# Designing a nanobody against ribosomal RNA large subunit methyltransferase H

The target is ribosomal RNA large subunit methyltransferase H: MKLLIVAVGQRVPDWAQTACNDYAKRLPPELKLELKAVKTEPRAGKTLASLLAAERGRIEAAIPRGAQVVALDERGTRLTTLALAERLRGWQLVGDTVALLVGGPDGLDPALRQAAHERIRLSDLTLPHALVRVLLIEQLYRAWSLHAGHPYHRE

The starting nanobody, numbered sequentially along its chain: QVQLVESGGGLVQAGGTLKLSCAASGSISSLNVLAWYRQAPGKQRELVASINYVDRTVYADSVKGRFTISKDNAENTLYLRMNSLKPEDTAVYYCKATDYEGPGDIDYWGQGTQVTVSS

Predicted structure:
């Protein structure tokens, strides 16, 4: 199966890019991870609604036909590590692409959040959007390591 | 509260066709995700197909090209057309609806309909 992360923001701090790359390399061949970063919409002279709609268009263009869409959303299901591992297994049984959507500084357009096939929440804490990207990839690796019996899940 | 009632299951020969229906007690146009799941004896319940309110569909690899999910908002009904049925499609098929309007996601499930595919 393919895990596609569609994230708003093509520029992230070097520490975030390094961490994303490190955890992505650890994932097994059966969990192909791809990160597609789309451009942030410039804020000058725009309403929040117009800004989010433009970012939605870029996100939608990056989602393959037939992909299951999962939004990272503050109102989504709070997942423990065990619960995320169970979700990952469920996605593997379907066998198609899962597109995980990560919003920019202003979050995801409501239309994307409402249209998602699933909504998940990784934390109740407010996090910088670059850190959310890193956390998502780390938690996907941790979830896999739990099923595989890999010692990482204990860390 | 939404109630879901499946119908259209039964016994069919391999290679045959069935159309499952799921009647909802309320408007399905306000529901974010509608889906079909199935559970064979001794196996976990698995996603067969889903459709969101903007008509984006997802299919399990095992049913792609054979099954079609659709909905009729006017009749408040979700459908699954199953073509080229195989014995491994034998399962109880469940209708699911998800509503994002509550304080968290709310899932509604039907009671299921049996599909049996004979060789």

Every structure and outcome here is a computed prediction, untested by experiment.

## 1. Y53I

We begin in the binder's CDR2, where Y53 only grazes the target's Q114 and A115. Carrying Y53I, the binder is predicted to attach more firmly, and this variant becomes our baseline, the best design so far.

The isoleucine rests against A115, so a compact hydrophobic group may suit this small helical residue better than a large ring. In the binder's framework, K64 gains a hydrogen bond to the backbone of target V94, while L47 loses contact with V94.

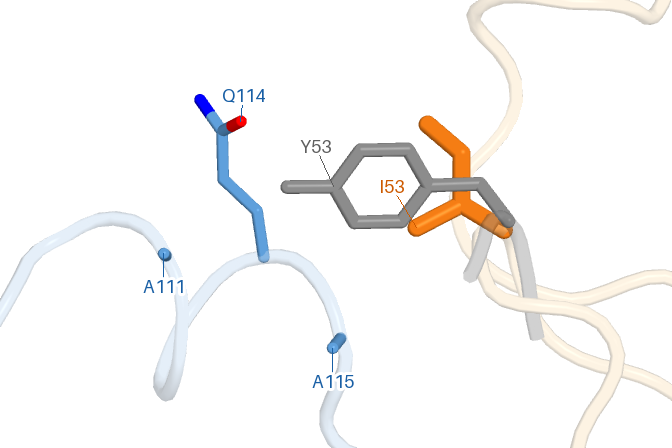
Y53I beside target A111, Q114 and A115, with the old side chain gray, the new one orange and target residues blue. Dashes in these pictures mark polar contacts in a single prediction; the discussion ignores those that don't recur across predictions.

## 2. P103R

Next we turn to P103 in the binder's CDR3, which has no consistent contact with the target. In the predictions, P103R appears to compromise binding severely, so we keep the proline.

The variant cannot be placed reliably on the target. Proline may be holding the loop in shape, or arginine may be repelled by the nearby target R75.

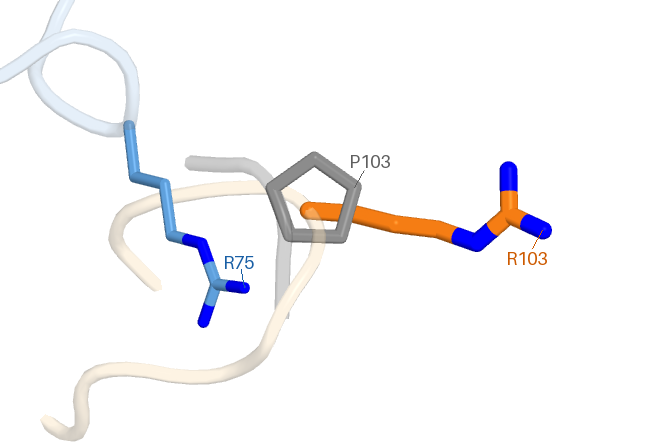
P103R laid onto the baseline's pose, with target R75.

## 3. T98I

T98, also in CDR3, likewise makes no lasting contact with the target. T98I renders the binder less potent in the prediction, and we leave it behind.

The isoleucine doesn't engage the target either, so the contacts don't explain the loss.

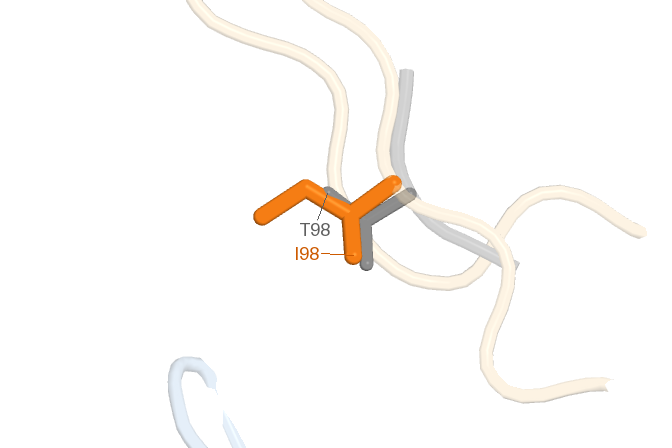
T98I, with no target residue close enough to draw.

## 4. I53V

Back in CDR2, I53V removes one carbon from the side chain lying against target A115. Carrying it, the binder is probably about as strong as the baseline, going by the prediction, and I53 stays.

Valine still reaches A115, which suggests the extra carbon is dispensable. The hydrogen bond from binder K64 to target V94 disappears at no evident cost.

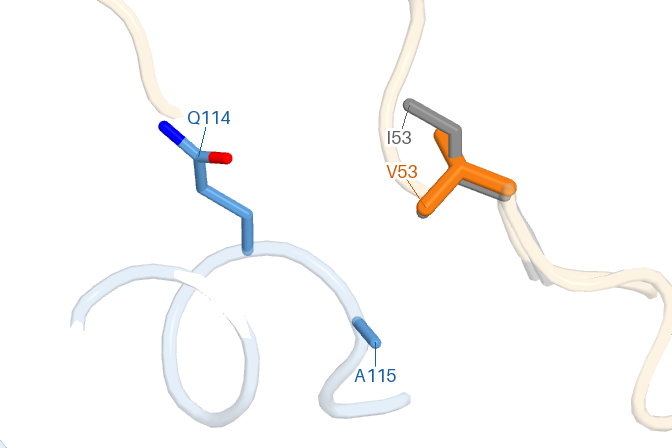
I53V beside target Q114 and A115.

## 5. Y100E

Now look at Y100 in CDR3. It lies against the target's R113, Q114 and R119, and hydrogen-bonds to the backbone of A116, H117 and E118. The binder bearing Y100E is predicted to stick far worse than the baseline, so we keep the tyrosine.

No dependable binding geometry emerges. You might expect an acid to welcome those arginines, but glutamate lacks the ring's broad surface and the hydroxyl that can donate a hydrogen bond. Those features probably matter more here than charge.

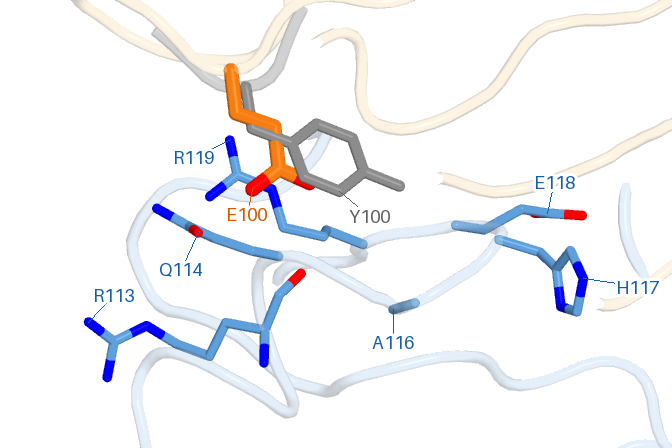
Y100E laid onto the baseline's pose, with target R113, Q114 and A116 through R119.

## 6. S50Y, N52G and Y59F

Here three CDR2 residues change together. S50 brushes target H117, and Y59 brushes target V94 and D96. N52 leans on H117 and hydrogen-bonds to the backbone of target A115. Carrying S50Y, N52G and Y59F, the binder is expected to attach much less firmly, and we take none of them forward.

Its position on the target becomes uncertain. Glycine cannot make the asparagine's side-chain hydrogen bond, and tyrosine might crowd H117, but we can't single out one substitution.

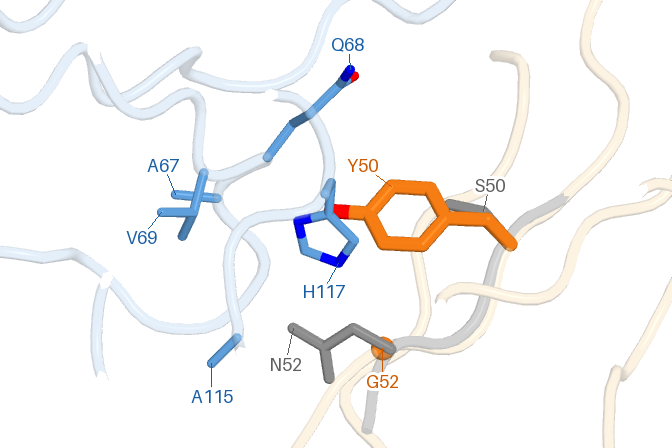
S50Y and N52G laid onto the baseline's pose, with target A67, Q68, V69, A115 and H117.

## 7. T57I

T57, in CDR2, just skims G66 in a target loop. By the computation, T57I appears to be neutral, and the baseline stands.

Isoleucine is equally peripheral. Binder L47 picks up target V94 and binder Y100 picks up target A116, while K64 loses its hydrogen bond to V94. These small shifts may cancel.

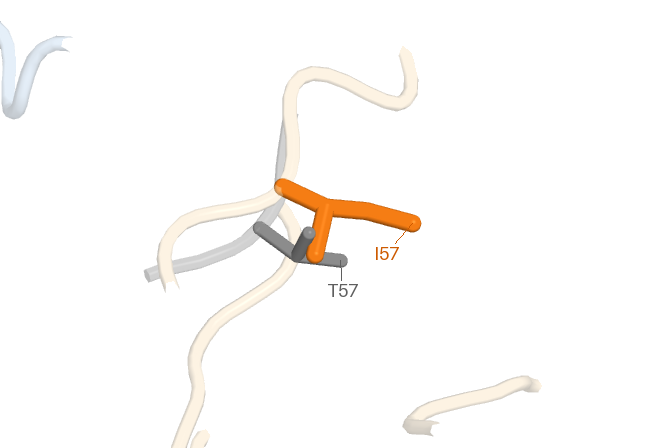
T57I, with no target residue in drawing range.

## 8. Y100H

Y100H puts a smaller aromatic ring in place of the tyrosine that spans target R113 to R119. It renders the binder less potent in the prediction, so Y100 remains.

Histidine keeps contact with Q114 and R119 and bonds to the A116 backbone, but loses R113 and the bonds to H117 and E118. New backbone hydrogen bonds link binder H100 and G102 to R119. Meanwhile CDR2 loosens, with N52 and R56 losing interactions with target H117, and I53 leaving target A115. A smaller ring seems to do only part of tyrosine's job.

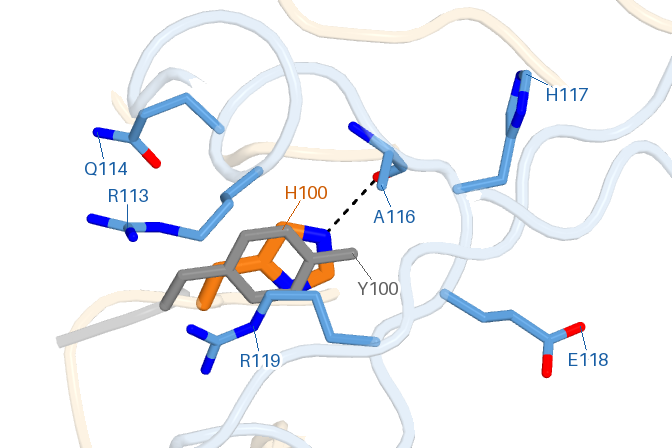
Y100H among target R113, Q114 and A116 through R119.

## 9. Y100Q

Y100Q offers the same stretch of target backbone a neutral, flexible amide. Carrying it, the binder is probably far weaker than the baseline, as modelled, and we discard it.

The prediction settles on no trustworthy arrangement. Since glutamine fails as glutamate does, the missing ring is a likelier cause than negative charge.

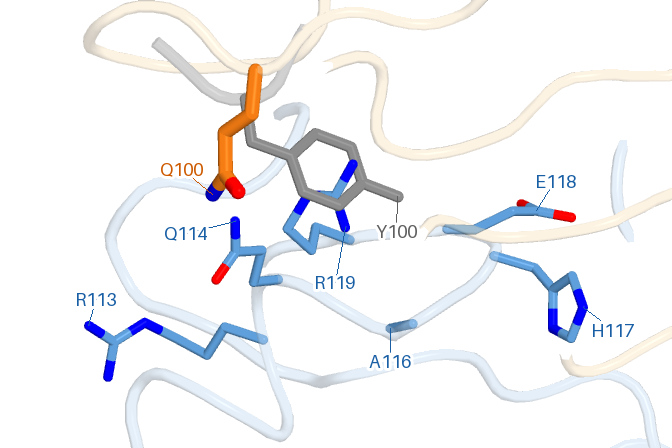
Y100Q with target R113, Q114 and A116 through R119.

## 10. I53V, G104D and D107Y

This variant combines I53V, at the contact with target A115, with two CDR3 substitutions. G104 lightly touches target R75 and R119, and D107 has no regular partner on the target. The binder bearing I53V, G104D and D107Y is predicted to stick better than the baseline, and all three carry forward.

V53 holds on to A115, D104 makes no persistent contact, and Y107 forms a new hydrogen bond to target T77. Binder L47, D61 and Y100 gain contacts with target V94, G95 and A116, respectively. Y100 lets go of target R113, and K64 loses its bond to V94.

Because I53V alone is neutral, the CDR3 pair is the likelier source of the gain. Tyrosine's longer reach may help, but we can't separate the two.

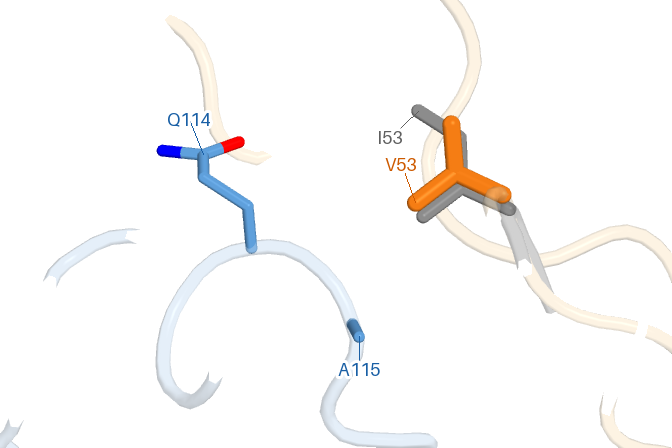
I53V, one of the three substitutions, beside target Q114 and A115.

## 11. P103R

We revisit P103R on the new baseline, where the proline grazes target R75. Carrying it, the binder is predicted to attach far less firmly, and P103 stays.

This time we can see a bound arrangement: arginine also only grazes R75, and binder Y100 regains target R113. The contacts don't account for so large a loss. Loop flexibility or charge repulsion remains plausible.

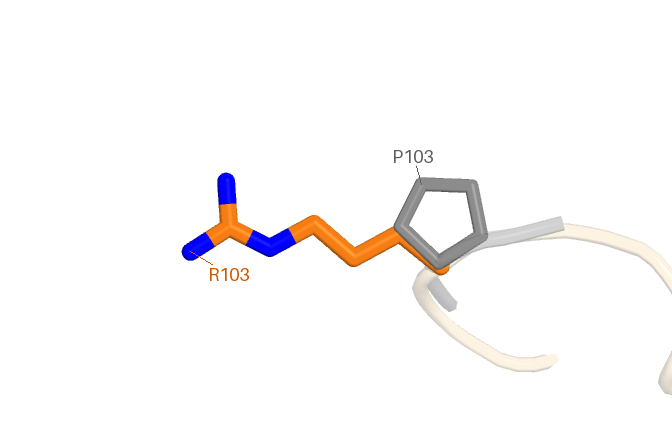
P103R, with no target residue near enough to show.

## 12. V54I

V54 in CDR2 makes only slight contact with target A115. In the calculation, V54I appears to leave binding about the same, so we retain valine.

Isoleucine sits more fully against A115, and the binder's framework Q44 meets target R89. Evidently an added contact need not improve the prediction.

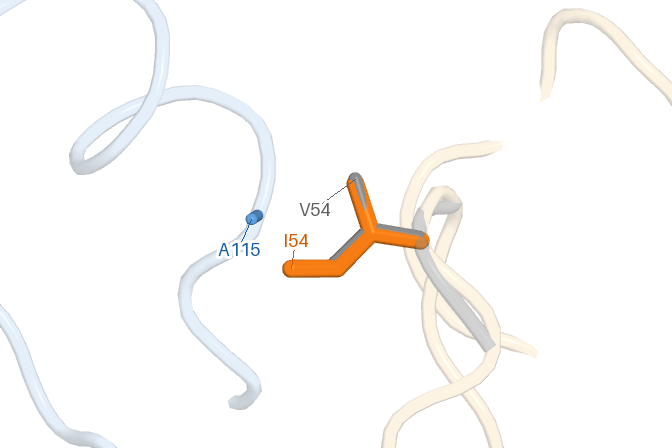
V54I next to target A115.

## 13. V54F

V54F puts an aromatic ring at that same light contact with A115. It renders the binder much less potent in the prediction, and we drop it.

The model can't position this variant with any assurance. With valine and isoleucine both tolerated, phenylalanine is probably too bulky for the space beside the target helix.

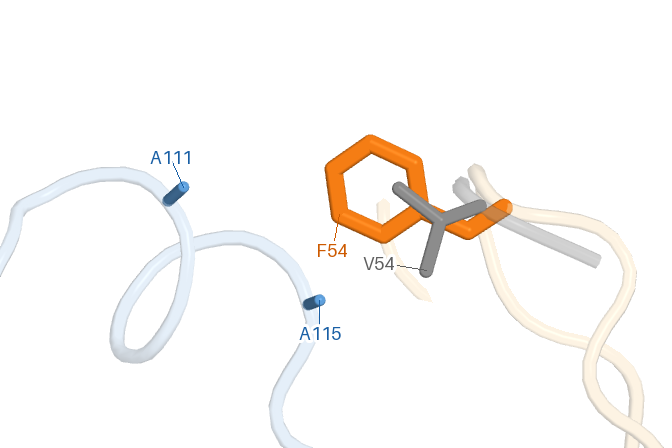
V54F next to target A111 and A115.

## 14. T57I

We return to T57I, with the threonine still skimming target G66. Carrying it, the binder is probably stronger than the baseline, the prediction says, and I57 carries forward.

Isoleucine itself still hardly reaches G66, but its neighbor R56 now lies against target I63. The benefit may be indirect, through the positioning of CDR2. Remember that this substitution is neutral in variant 7, so its value seems to depend on the surrounding sequence.

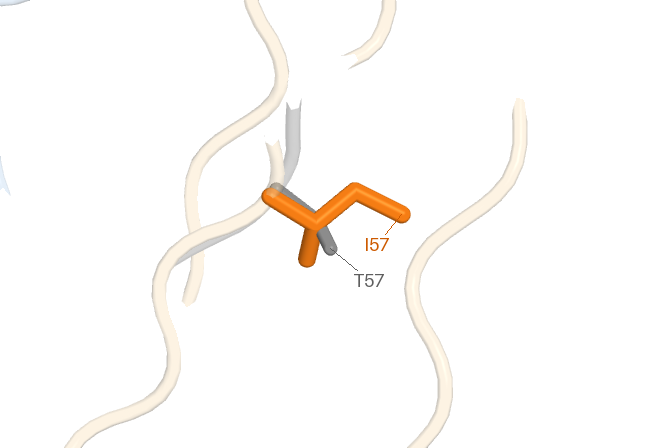
T57I, with no target residue close enough to appear.

## 15. Y100S

Binder Y100 now rests against target Q114, A116 and R119, and bonds to the backbone of A116 and H117. The binder bearing Y100S is expected to stick far worse than the baseline, so tyrosine stays.

No credible docking results. Serine keeps a hydroxyl, but presumably needs the ring's length to deliver it to the target backbone.

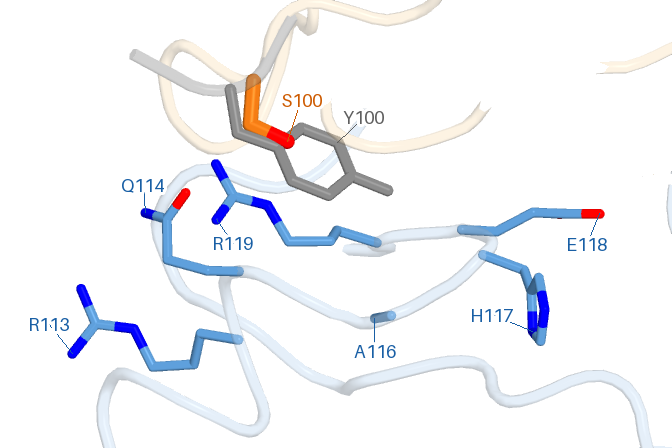
Y100S laid onto the baseline's pose, with target R113, Q114 and A116 through R119.

## 16. V33L, V58F and Y100D

Now all three CDRs change. V33 touches target H117, V58 touches target Q68 and H117, and Y100 spans target Q114 to R119. Carrying V33L, V58F and Y100D, the binder is predicted to attach much less firmly, and the baseline is unchanged.

The binding mode is unresolved. Losing the tyrosine could suffice, judging by the other variants there, though the larger side chains may also crowd H117.

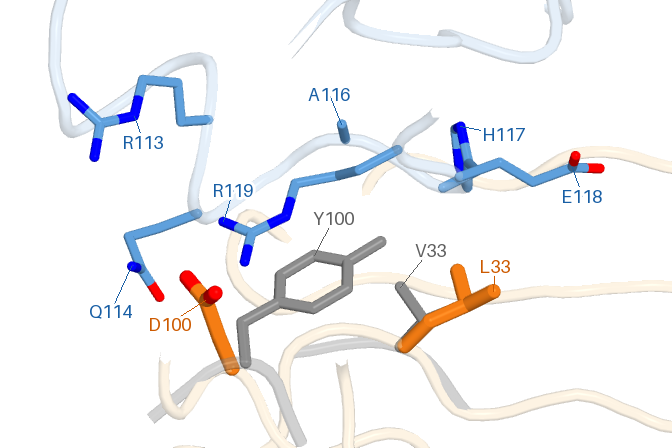
Y100D and V33L laid onto the baseline's pose, with target R113, Q114 and A116 through R119.

## 17. S50D, Y100D and Y107K

These substitutions put charges at three binder positions. S50 brushes target H117, Y100 bonds to the target backbone at A116 and H117, and Y107 bonds to target T77. In the modelling, S50D, Y100D and Y107K together appear to compromise binding badly, and we keep none.

We get no convincing complex. The loss of Y100 is again a likely contributor, so we learn little about the other two individually.

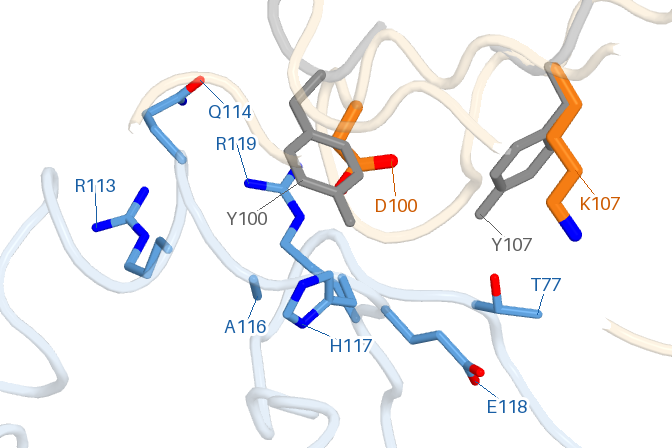
Y100D and Y107K laid onto the baseline's pose, with target T77, R113, Q114 and A116 through R119.

## 18. R56G

R56 in CDR2 lies against target I63 and H117 and hydrogen-bonds to the backbone of target P64. Its own backbone bonds to H117. R56G renders the binder far less potent in the prediction, so we keep arginine.

Only that backbone bond to H117 survives. The long side chain probably matters because it bridges two target loops, which glycine cannot do.

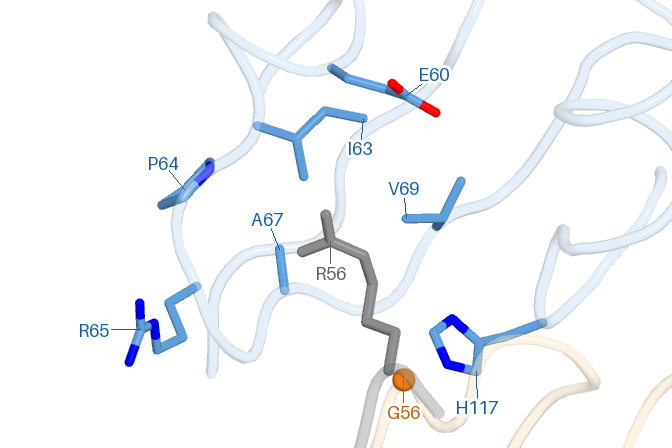
R56G with target E60, I63, P64, R65, A67, V69 and H117.

## What this target wants

The best design overall is variant 14, which differs from the start by Y53V, T57I, G104D and D107Y. Its interface is modelled with confidence, and it is predicted to bind far better than the starting nanobody.

Its sequence is: QVQLVESGGGLVQAGGTLKLSCAASGSISSLNVLAWYRQAPGKQRELVASINVVDRIVYADSVKGRFTISKDNAENTLYLRMNSLKPEDTAVYYCKATDYEGPDDIYYWGQGTQVTVSS

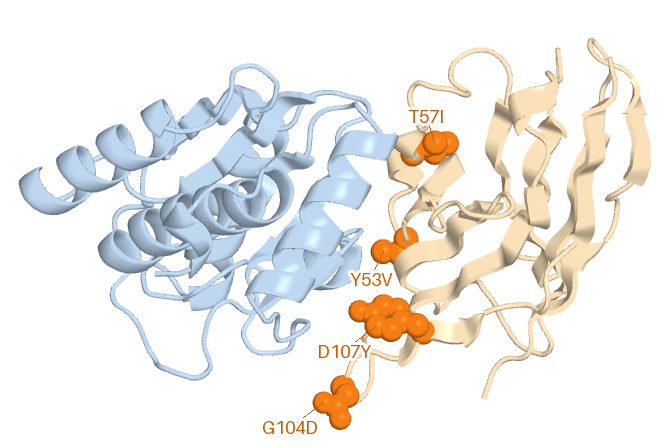
The final complex, with the target pale blue, the binder pale orange and the side chains that differ from the start as orange spheres.

The predictions favor a binder centered on the target's Q114 to R119. They call for tyrosine at binder position 100, combining a broad ring with hydrogen bonds to the target backbone. They also favor the long arginine at 56, reaching target I63, P64 and H117. Binder V33, N52 and V58 surround H117 too, though none is tested alone.

Beside target A115, the preference is for valine or isoleucine at binder positions 53 and 54. At the edges, the favored design has I57, whose benefit depends on context, and D104 together with Y107, which bonds to target T77. Untested supporting contacts include a hydrogen bond from binder N32 to target Q114, and salt bridges from binder D105 to target R119 and binder K64 to target D96.

The predictions argue against smaller replacements for Y100, glycine at 56 and aromatic bulk at 54. They also disfavor arginine at 103 and isoleucine at 98, so even a residue with little target contact may not be free to change.